User: What chemical problem does this site on thioredoxin pose for a nanobody?

The target sequence is: MAKVTLIHASWCTACPAARRFWKDLKSEYDFEYEEIDVETPEGQALIDKYGIVGVPTTIIDGEVAFTGLPKKADAISRIS

The starting nanobody is: QVQLQESGGGLVEAGGSLRLSCLGSGLDFKLLLAGWFRQAPGKEREFVASIIIRGGLTNYADSVKGRFTISRDNAKNTVYLQMSSLKPEDTAVYYCAGQGRYSGVVWGQGTQVTVSS

The predicted pose of the binder on its target:
Amino acid sequence: MAKVTLIHASWCTACPAARRFWKDLKSEYDFEYEEIDVETPEGQALIDKYGIVGVPTTIIDGEVAFTGLPKKADAISRIS
Amino acid sequence: QVQLQESGGGLVEAGGSLRLSCLGSGLDFKLLLAGWFRQAPGKEREFVASIIIRGGLTNYADSVKGRFTISRDNAKNTVYLQMSSLKPEDTAVYYCAGQGRYSGVVWGQGTQVTVSS
Repeated sequence: MAKVTLIHASWCTACPAARRFWKDLKSEYDFEYEEIDVETPEGQALIDKYGIVGVPTTIIDGEVAFTGLPKKADAISRIS
Repeated sequence: QVQLQESGGGLVEAGGSLRLSCLGSGLDFKLLLAGWFRQAPGKEREFVASIIIRGGLTNYADSVKGRFTISRDNAKNTVYLQMSSLKPEDTAVYYCAGQGRYSGVVWGQGTQVTVSS
């Protein structure tokens, strides 16, 4: 079972669409999902660990998988 | 159109210091998240440091902690990398990357840093 972590920020105008995208996909597919605000201690730890310079960023199973809004087919491929 | 432009690279002796600058320009392009990356010949690009502009929160790669400092000047839409105690292993092309409210990630064209022994 894939684990999907979406890193986002409140100032990020593209982030609401990415949050909606993954929540919708969660209703169709079985994966673990969490959202982490970049400005929290958890978000800072992820920036440090993965060298993140942009939001939204999607980490799947310990690797940066997407920057920005993913294409649905690509996201399904990565969680399957 | 939005751009990032690095400057401040050059040749420096080991143990020396150098300050890189990254200027953001373009309509409605104020940096909110920025970082530095580097790429040595024959190696993959690696993360060096980042800053969340609004809160001033910084992150560093282990290889540069204690030697490099990232900072910003929001009035100038500019991010800096102060490099100290430079080693030959720091030799690379240094790239700035960053993001504003309405943009995706933008990359600069790079600036060469060469550390001689």

Model: The nanobody has to cover exposed hydrophobic side chains while accommodating the polar groups among them. The target presents Trp11, Ile47 and Val53 alongside acidic Glu39 and Asp48, and its loops expose backbone groups that are costly to bury without a partner. All complexes described here are models, and the binding outcomes are predicted from them rather than measured. Residues are numbered sequentially along each chain, not by an antibody scheme. Each step is compared with the baseline, the best design up to that point.

User: What does Q99R do?

Model: The binder's Gln99, in CDR3, lies against target Trp11, Gly54 and Val55 and hydrogen-bonds to the Val55 backbone. The mutation is strongly disfavored by the calculation, and no reliable complex emerges. Arginine may be too long for this spot, and its side chain cannot accept a hydrogen bond as glutamine's can.

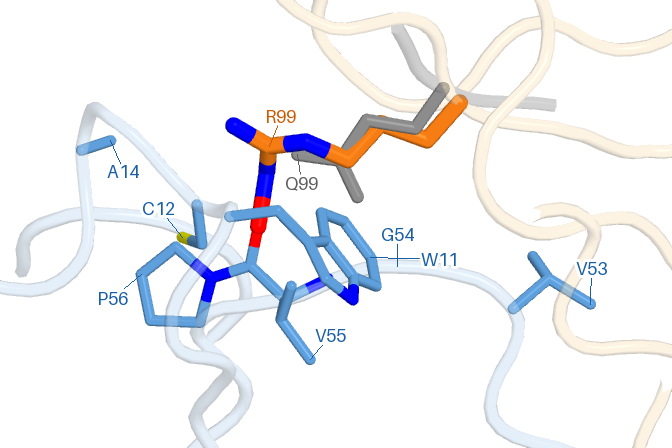
Q99R near target Trp11, Gly54 and Val55, with the old side chain gray, the new one orange and target residues blue. Each close-up shows one of several predicted models, with close polar atoms joined by dashes; some don't hold up in repeat predictions, and the text doesn't count them.

User: And I52R, in CDR2?

Model: The binder's Ile52 touches target Val38, Glu39 and Ile47. The calculation disfavors arginine here. Its placement is uncertain, but putting a charge against two hydrophobic side chains plausibly costs more than any attraction to Glu39 returns.

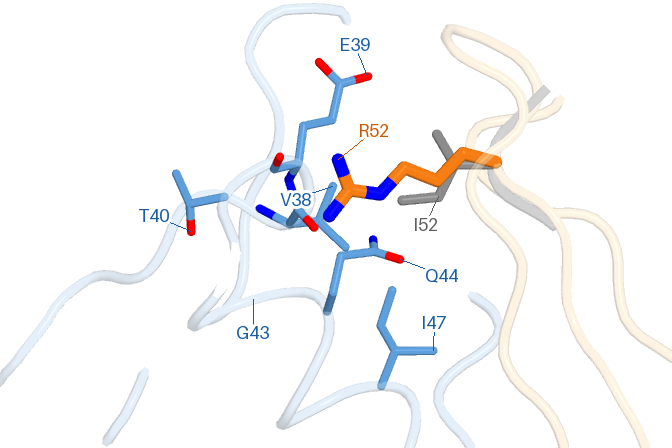
I52R laid onto the earlier design's pose, near target Val38, Glu39 and Ile47.

User: How does L57F fare?

Model: Leu57 in CDR2 rests against target Glu39 and Gln44. The calculation is about indifferent to the swap, so leucine stays. Phenylalanine touches only Gln44, and the binder's Asn59 loses its contacts with target Gln44 and Ile47. The contacts do not explain why these losses cost so little.

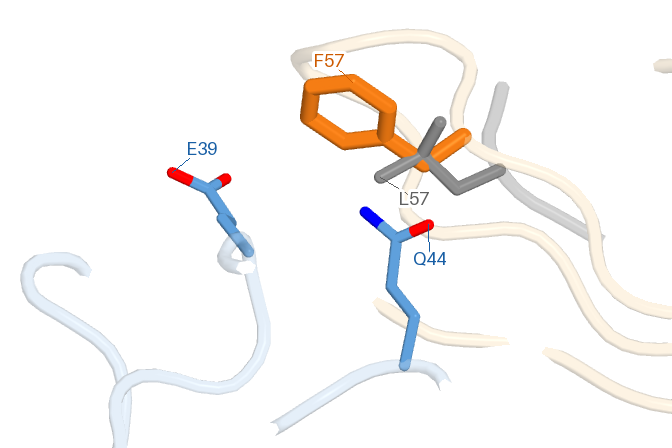
L57F beside target Glu39 and Gln44.

User: What about A97G?

Model: The methyl group of Ala97 in CDR3 meets target Val53. Removing it is neither favored nor disfavored, and the baseline stands. Glycine only grazes Val53, but the binder's Trp107 now reaches that residue, which may compensate.

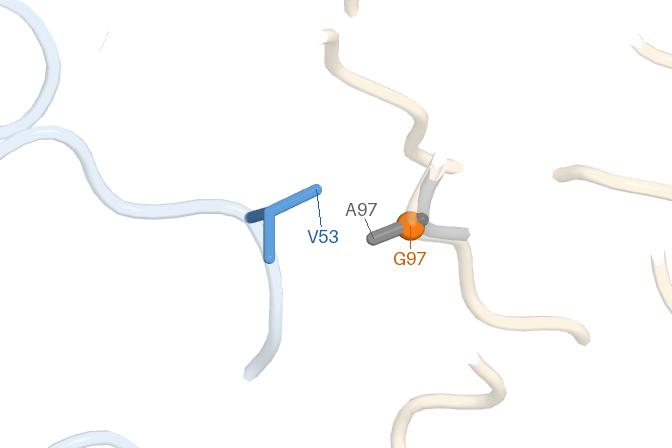
A97G beside target Val53.

User: What happens with L33M?

Model: Leu33 in CDR1 contacts target Trp11, Val53 and Gly54. This mutation is favored by the calculation and enters the baseline. Methionine keeps those partners and also reaches the target's Ile47 and Ile52. Its longer, unbranched chain probably fills the hydrophobic space between them more completely.

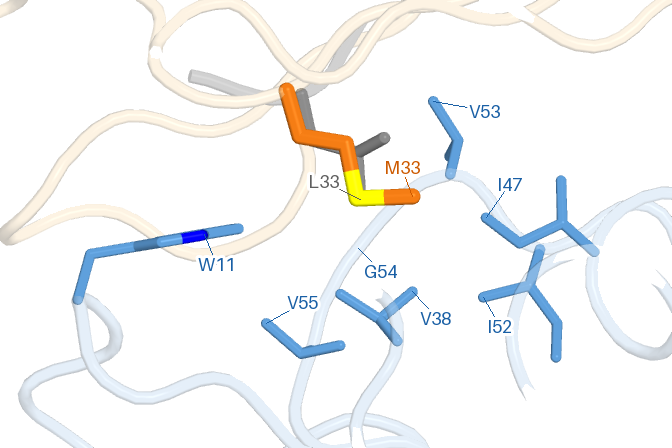
L33M among target Trp11, Ile47, Ile52, Val53 and Gly54.

User: How does Q99R behave with Met33 present?

Model: Here the binder's Gln99 touches target Gly54 and Val55, still bonding to the Val55 backbone. Arginine is again strongly disfavored, with no dependable binding geometry. That suggests a local mismatch that the change in CDR1 does not relieve.

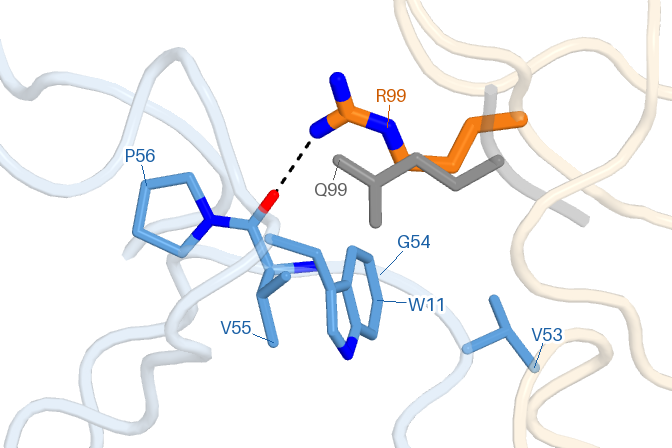
Q99R near target Trp11, Gly54 and Val55.

User: What does M33Q do?

Model: The binder's Met33 sits among target Trp11, Ile47, Ile52, Val53 and Gly54. The calculation strongly disfavors glutamine and cannot place the variant with confidence. The two side chains are similar in size, so the likely problem is burying a polar amide among nonpolar groups.

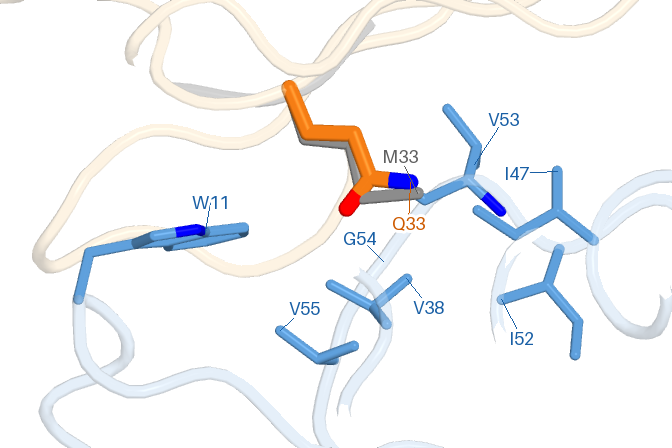
M33Q among target Trp11, Ile47, Ile52 and Val53.

User: And R54S, A97P and R101F together?

Model: Arg54 in CDR2 forms a salt bridge with target Glu39. In CDR3, Ala97 touches target Val53, while Arg101 hydrogen-bonds to the target's Trp11 backbone and both touches and bonds to Thr13. The combination is strongly disfavored by the calculation, and its contacts are uncertain. Lost polar interactions or a backbone constrained by proline could be responsible, but this step cannot separate them.

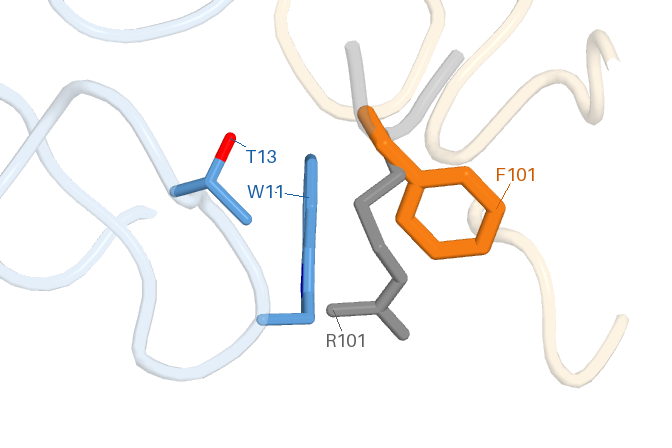
R101F laid onto the earlier design's pose, near target Trp11 and Thr13.

User: What about A97L alone?

Model: The binder's Ala97 has only target Val53 as a partner. Leucine is disfavored by the calculation. It still touches Val53, and the binder's Phe47, Asn59 and Gln99 gain contacts with target Val53, Asp48 and Trp11, respectively. However, binder Met33 loses target Ile47, and binder Val105 loses Val53. The added bulk may shift the interface without adequate compensation.

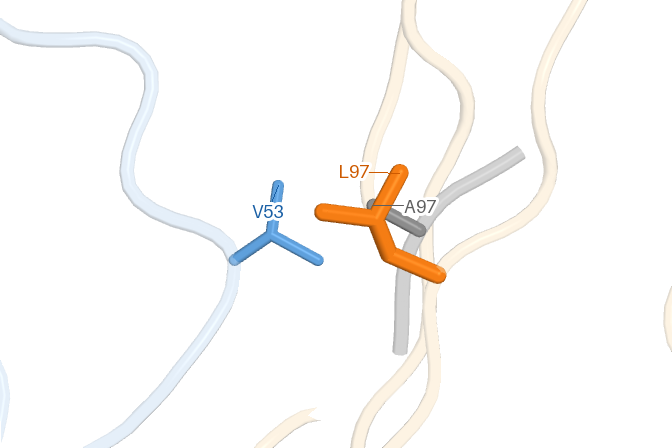
A97L beside target Val53.

User: How does R54N come out?

Model: The binder's Arg54 pairs with the charge of target Glu39. The calculation disfavors this mutation. Asparagine makes no consistent contact with the target, probably because it is both shorter and neutral.

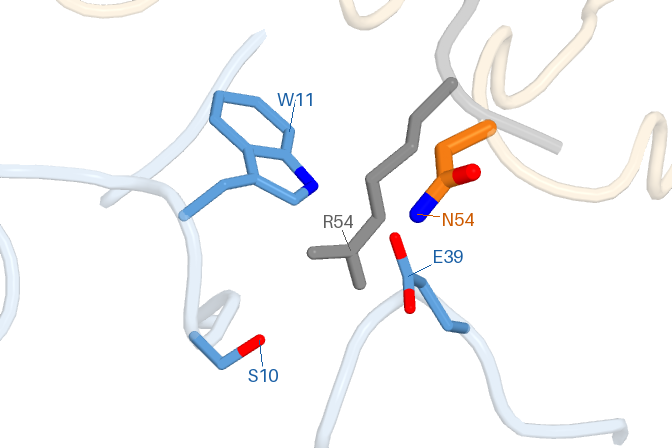
R54N near target Ser10, Trp11 and Glu39.

User: And A97R?

Model: This replaces the binder's methyl group at target Val53 with a long, charged side chain. The calculation shows no real preference, so alanine remains. Arginine touches Val53 and hydrogen-bonds to its backbone, while the binder's Phe47 and Asn59 gain, and Met33 and Val105 lose, the same contacts as with leucine. The hydrogen bond may offset a cost of bulk that leucine cannot repay.

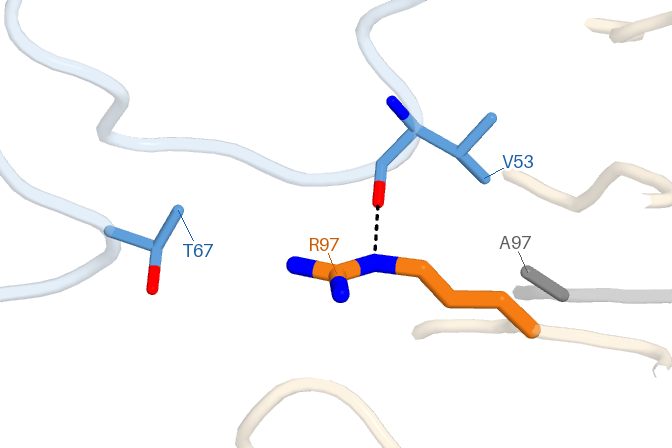
A97R near target Val53 and Thr67.

User: What do A34T, G98N and Y102M do as a set?

Model: The binder's Ala34 only brushes target Val53, its Gly98 has no consistent partner, and its Tyr102 just reaches target Thr13. The set is strongly disfavored by the calculation, leaving no trustworthy pose. Such light contacts do not explain the result. The mutations may disturb the binder's own loop shapes, though none can be singled out.

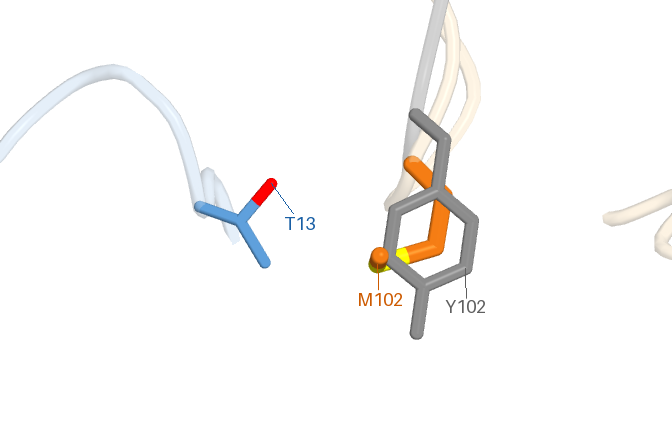
Y102M beside target Thr13.

User: What about M33A, L57M and V105E?

Model: The binder's Met33 fills the patch between target Trp11, Ile47 and Val53. Its Leu57 meets target Glu39 and Gln44, and its Val105, in CDR3, leans on target Val53. The calculation strongly disfavors this step and gives no reliable complex. Alanine could leave a cavity and glutamate could put a charge against a nonpolar surface, but each mutation's share is unknown.

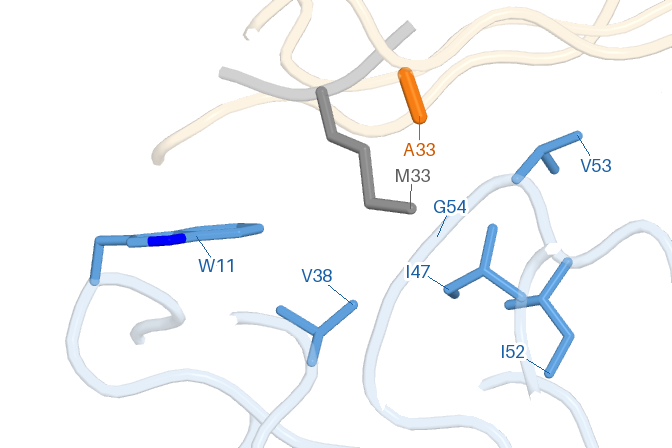
M33A among target Trp11, Ile47, Ile52 and Val53.

User: And M33V by itself?

Model: The binder's Met33 spans from target Trp11 to Ile47 and the target loop from Ile52 to Gly54. Valine is strongly disfavored, and its contacts cannot be assigned. Hydrophobicity alone seems insufficient: a short, branched side chain probably lacks the reach that leucine partly supplies and methionine extends.

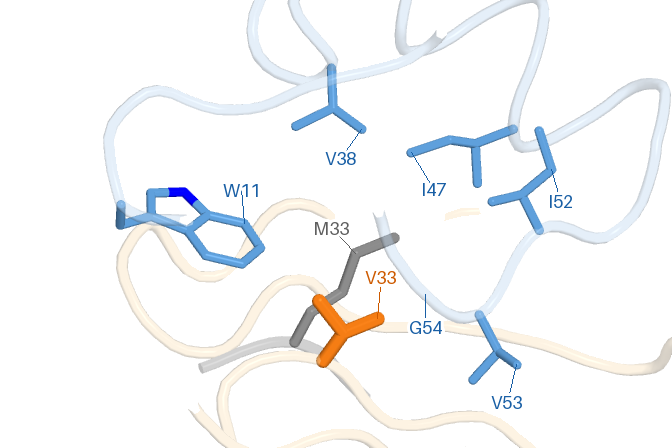
M33V among target Trp11, Ile47, Ile52 and Val53.

User: What does R54L do?

Model: In the baseline, the binder's Arg54 makes its salt bridge to target Glu39. Leucine is disfavored by the calculation. It settles against target Trp11, which apparently does not make up for the lost interaction. Together with asparagine, this suggests that arginine's length or charge is useful here.

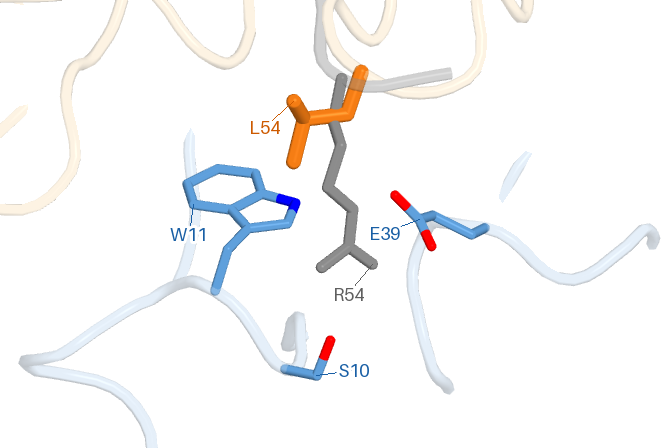
R54L near target Ser10, Trp11 and Glu39.

User: How does L32Q fare?

Model: Leu32 in CDR1 lies against target Trp11. The calculation favors glutamine, which joins Met33 in the baseline. Gln32 keeps the Trp11 contact, and the binder's Ile52 now touches that residue too. Meanwhile, binder Gln99 stops packing against target Val55, and binder Arg101 loses its bond to the Trp11 backbone. An amide may suit a partly exposed position, but these mixed changes give no clear explanation.

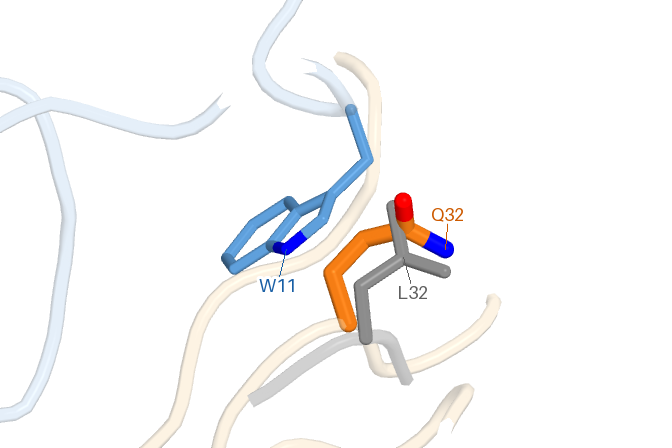
L32Q beside target Trp11.

User: What happens with N59V, G98S and R101E together?

Model: Asn59 in CDR2 hydrogen-bonds to the backbone of target Gln44. In CDR3, Gly98 grazes target Val53, while Arg101 touches target Thr13 and bonds to it through its own backbone. This step is favored by the calculation, and all three mutations are kept.

Val59 rests on target Gln44, Ile47 and Asp48, while Ser98 still only grazes Val53. Glu101 lies against target Cys12, Thr13 and Ala14, hydrogen-bonding to the Thr13 side chain and the backbones of Thr13 and Ala14. Elsewhere, binder Ser50 gains a bond to the target's Ile52 backbone, and binder Gln99 trades its backbone bond with target Val55 for one with Val53. Binder Arg54 loses a bond to target Ser10, and binder Ala97 leaves Val53.

A carboxylate suits backbone NH groups near the start of a helix, and valine suits the surface of Ile47. Either could contribute, but no mutation is isolated here.

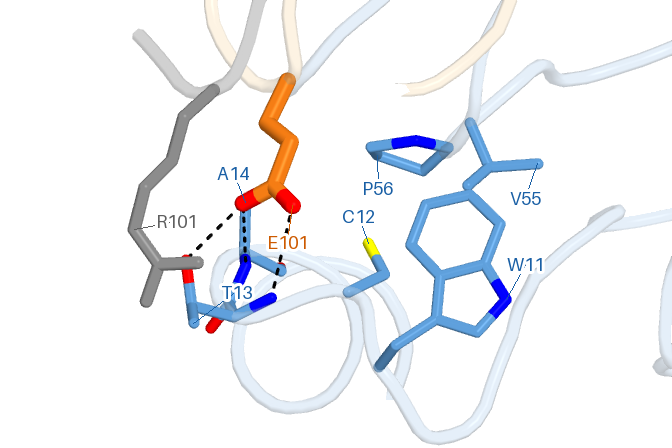
R101E near target Cys12, Thr13 and Ala14, with the old binder laid onto the new pose.

User: Which design comes out best overall?

Model: It carries L32Q, L33M, N59V, G98S and R101E. The calculation strongly favors it over the starting nanobody and predicts its interface with confidence.

Its sequence is: QVQLQESGGGLVEAGGSLRLSCLGSGLDFKLQMAGWFRQAPGKEREFVASIIIRGGLTVYADSVKGRFTISRDNAKNTVYLQMSSLKPEDTAVYYCASQGEYSGVVWGQGTQVTVSS

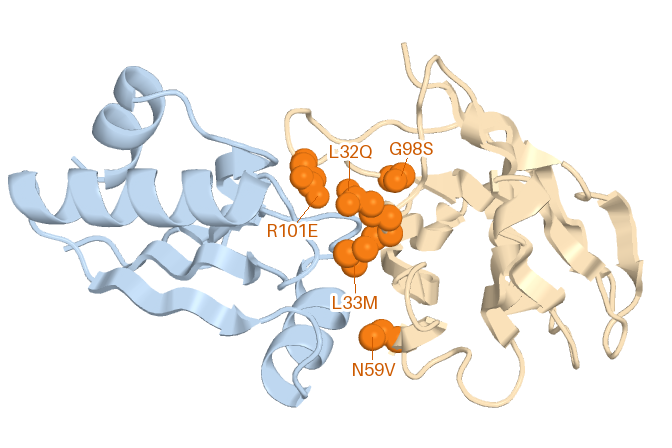
The whole final complex, with the target pale blue, the binder pale orange and the side chains that differ from the start as orange spheres.

User: So what does this target want from a binder?

Model: The predictions favor nonpolar cover for target Trp11, Ile47 and Val53. The clearest preference is for a long, flexible, hydrophobic side chain at binder position 33, with the binder's Phe37, Phe47, Ile52, Val59 and Val105 completing that cover. At position 32, glutamine is preferred to leucine.

Around this patch, the favored model pairs polar groups with the target's backbone through binder Ser50, Gln99 and Glu101, though the glutamate is supported only as part of a combination. Gln99 ends up bonded to target Thr57 and the backbones of Val53 and Pro56. Arginine is preferred to asparagine or leucine at binder position 54, although in the final model it rests on target Trp11 without the Glu39 salt bridge. That model also leaves binder Asp62 near target Asp48, a possible repulsion.

Binder position 57 tolerates phenylalanine, and position 97 tolerates glycine or arginine. The predictions favor avoiding leucine at 97, arginine at 52 or 99, and short or polar side chains at 33.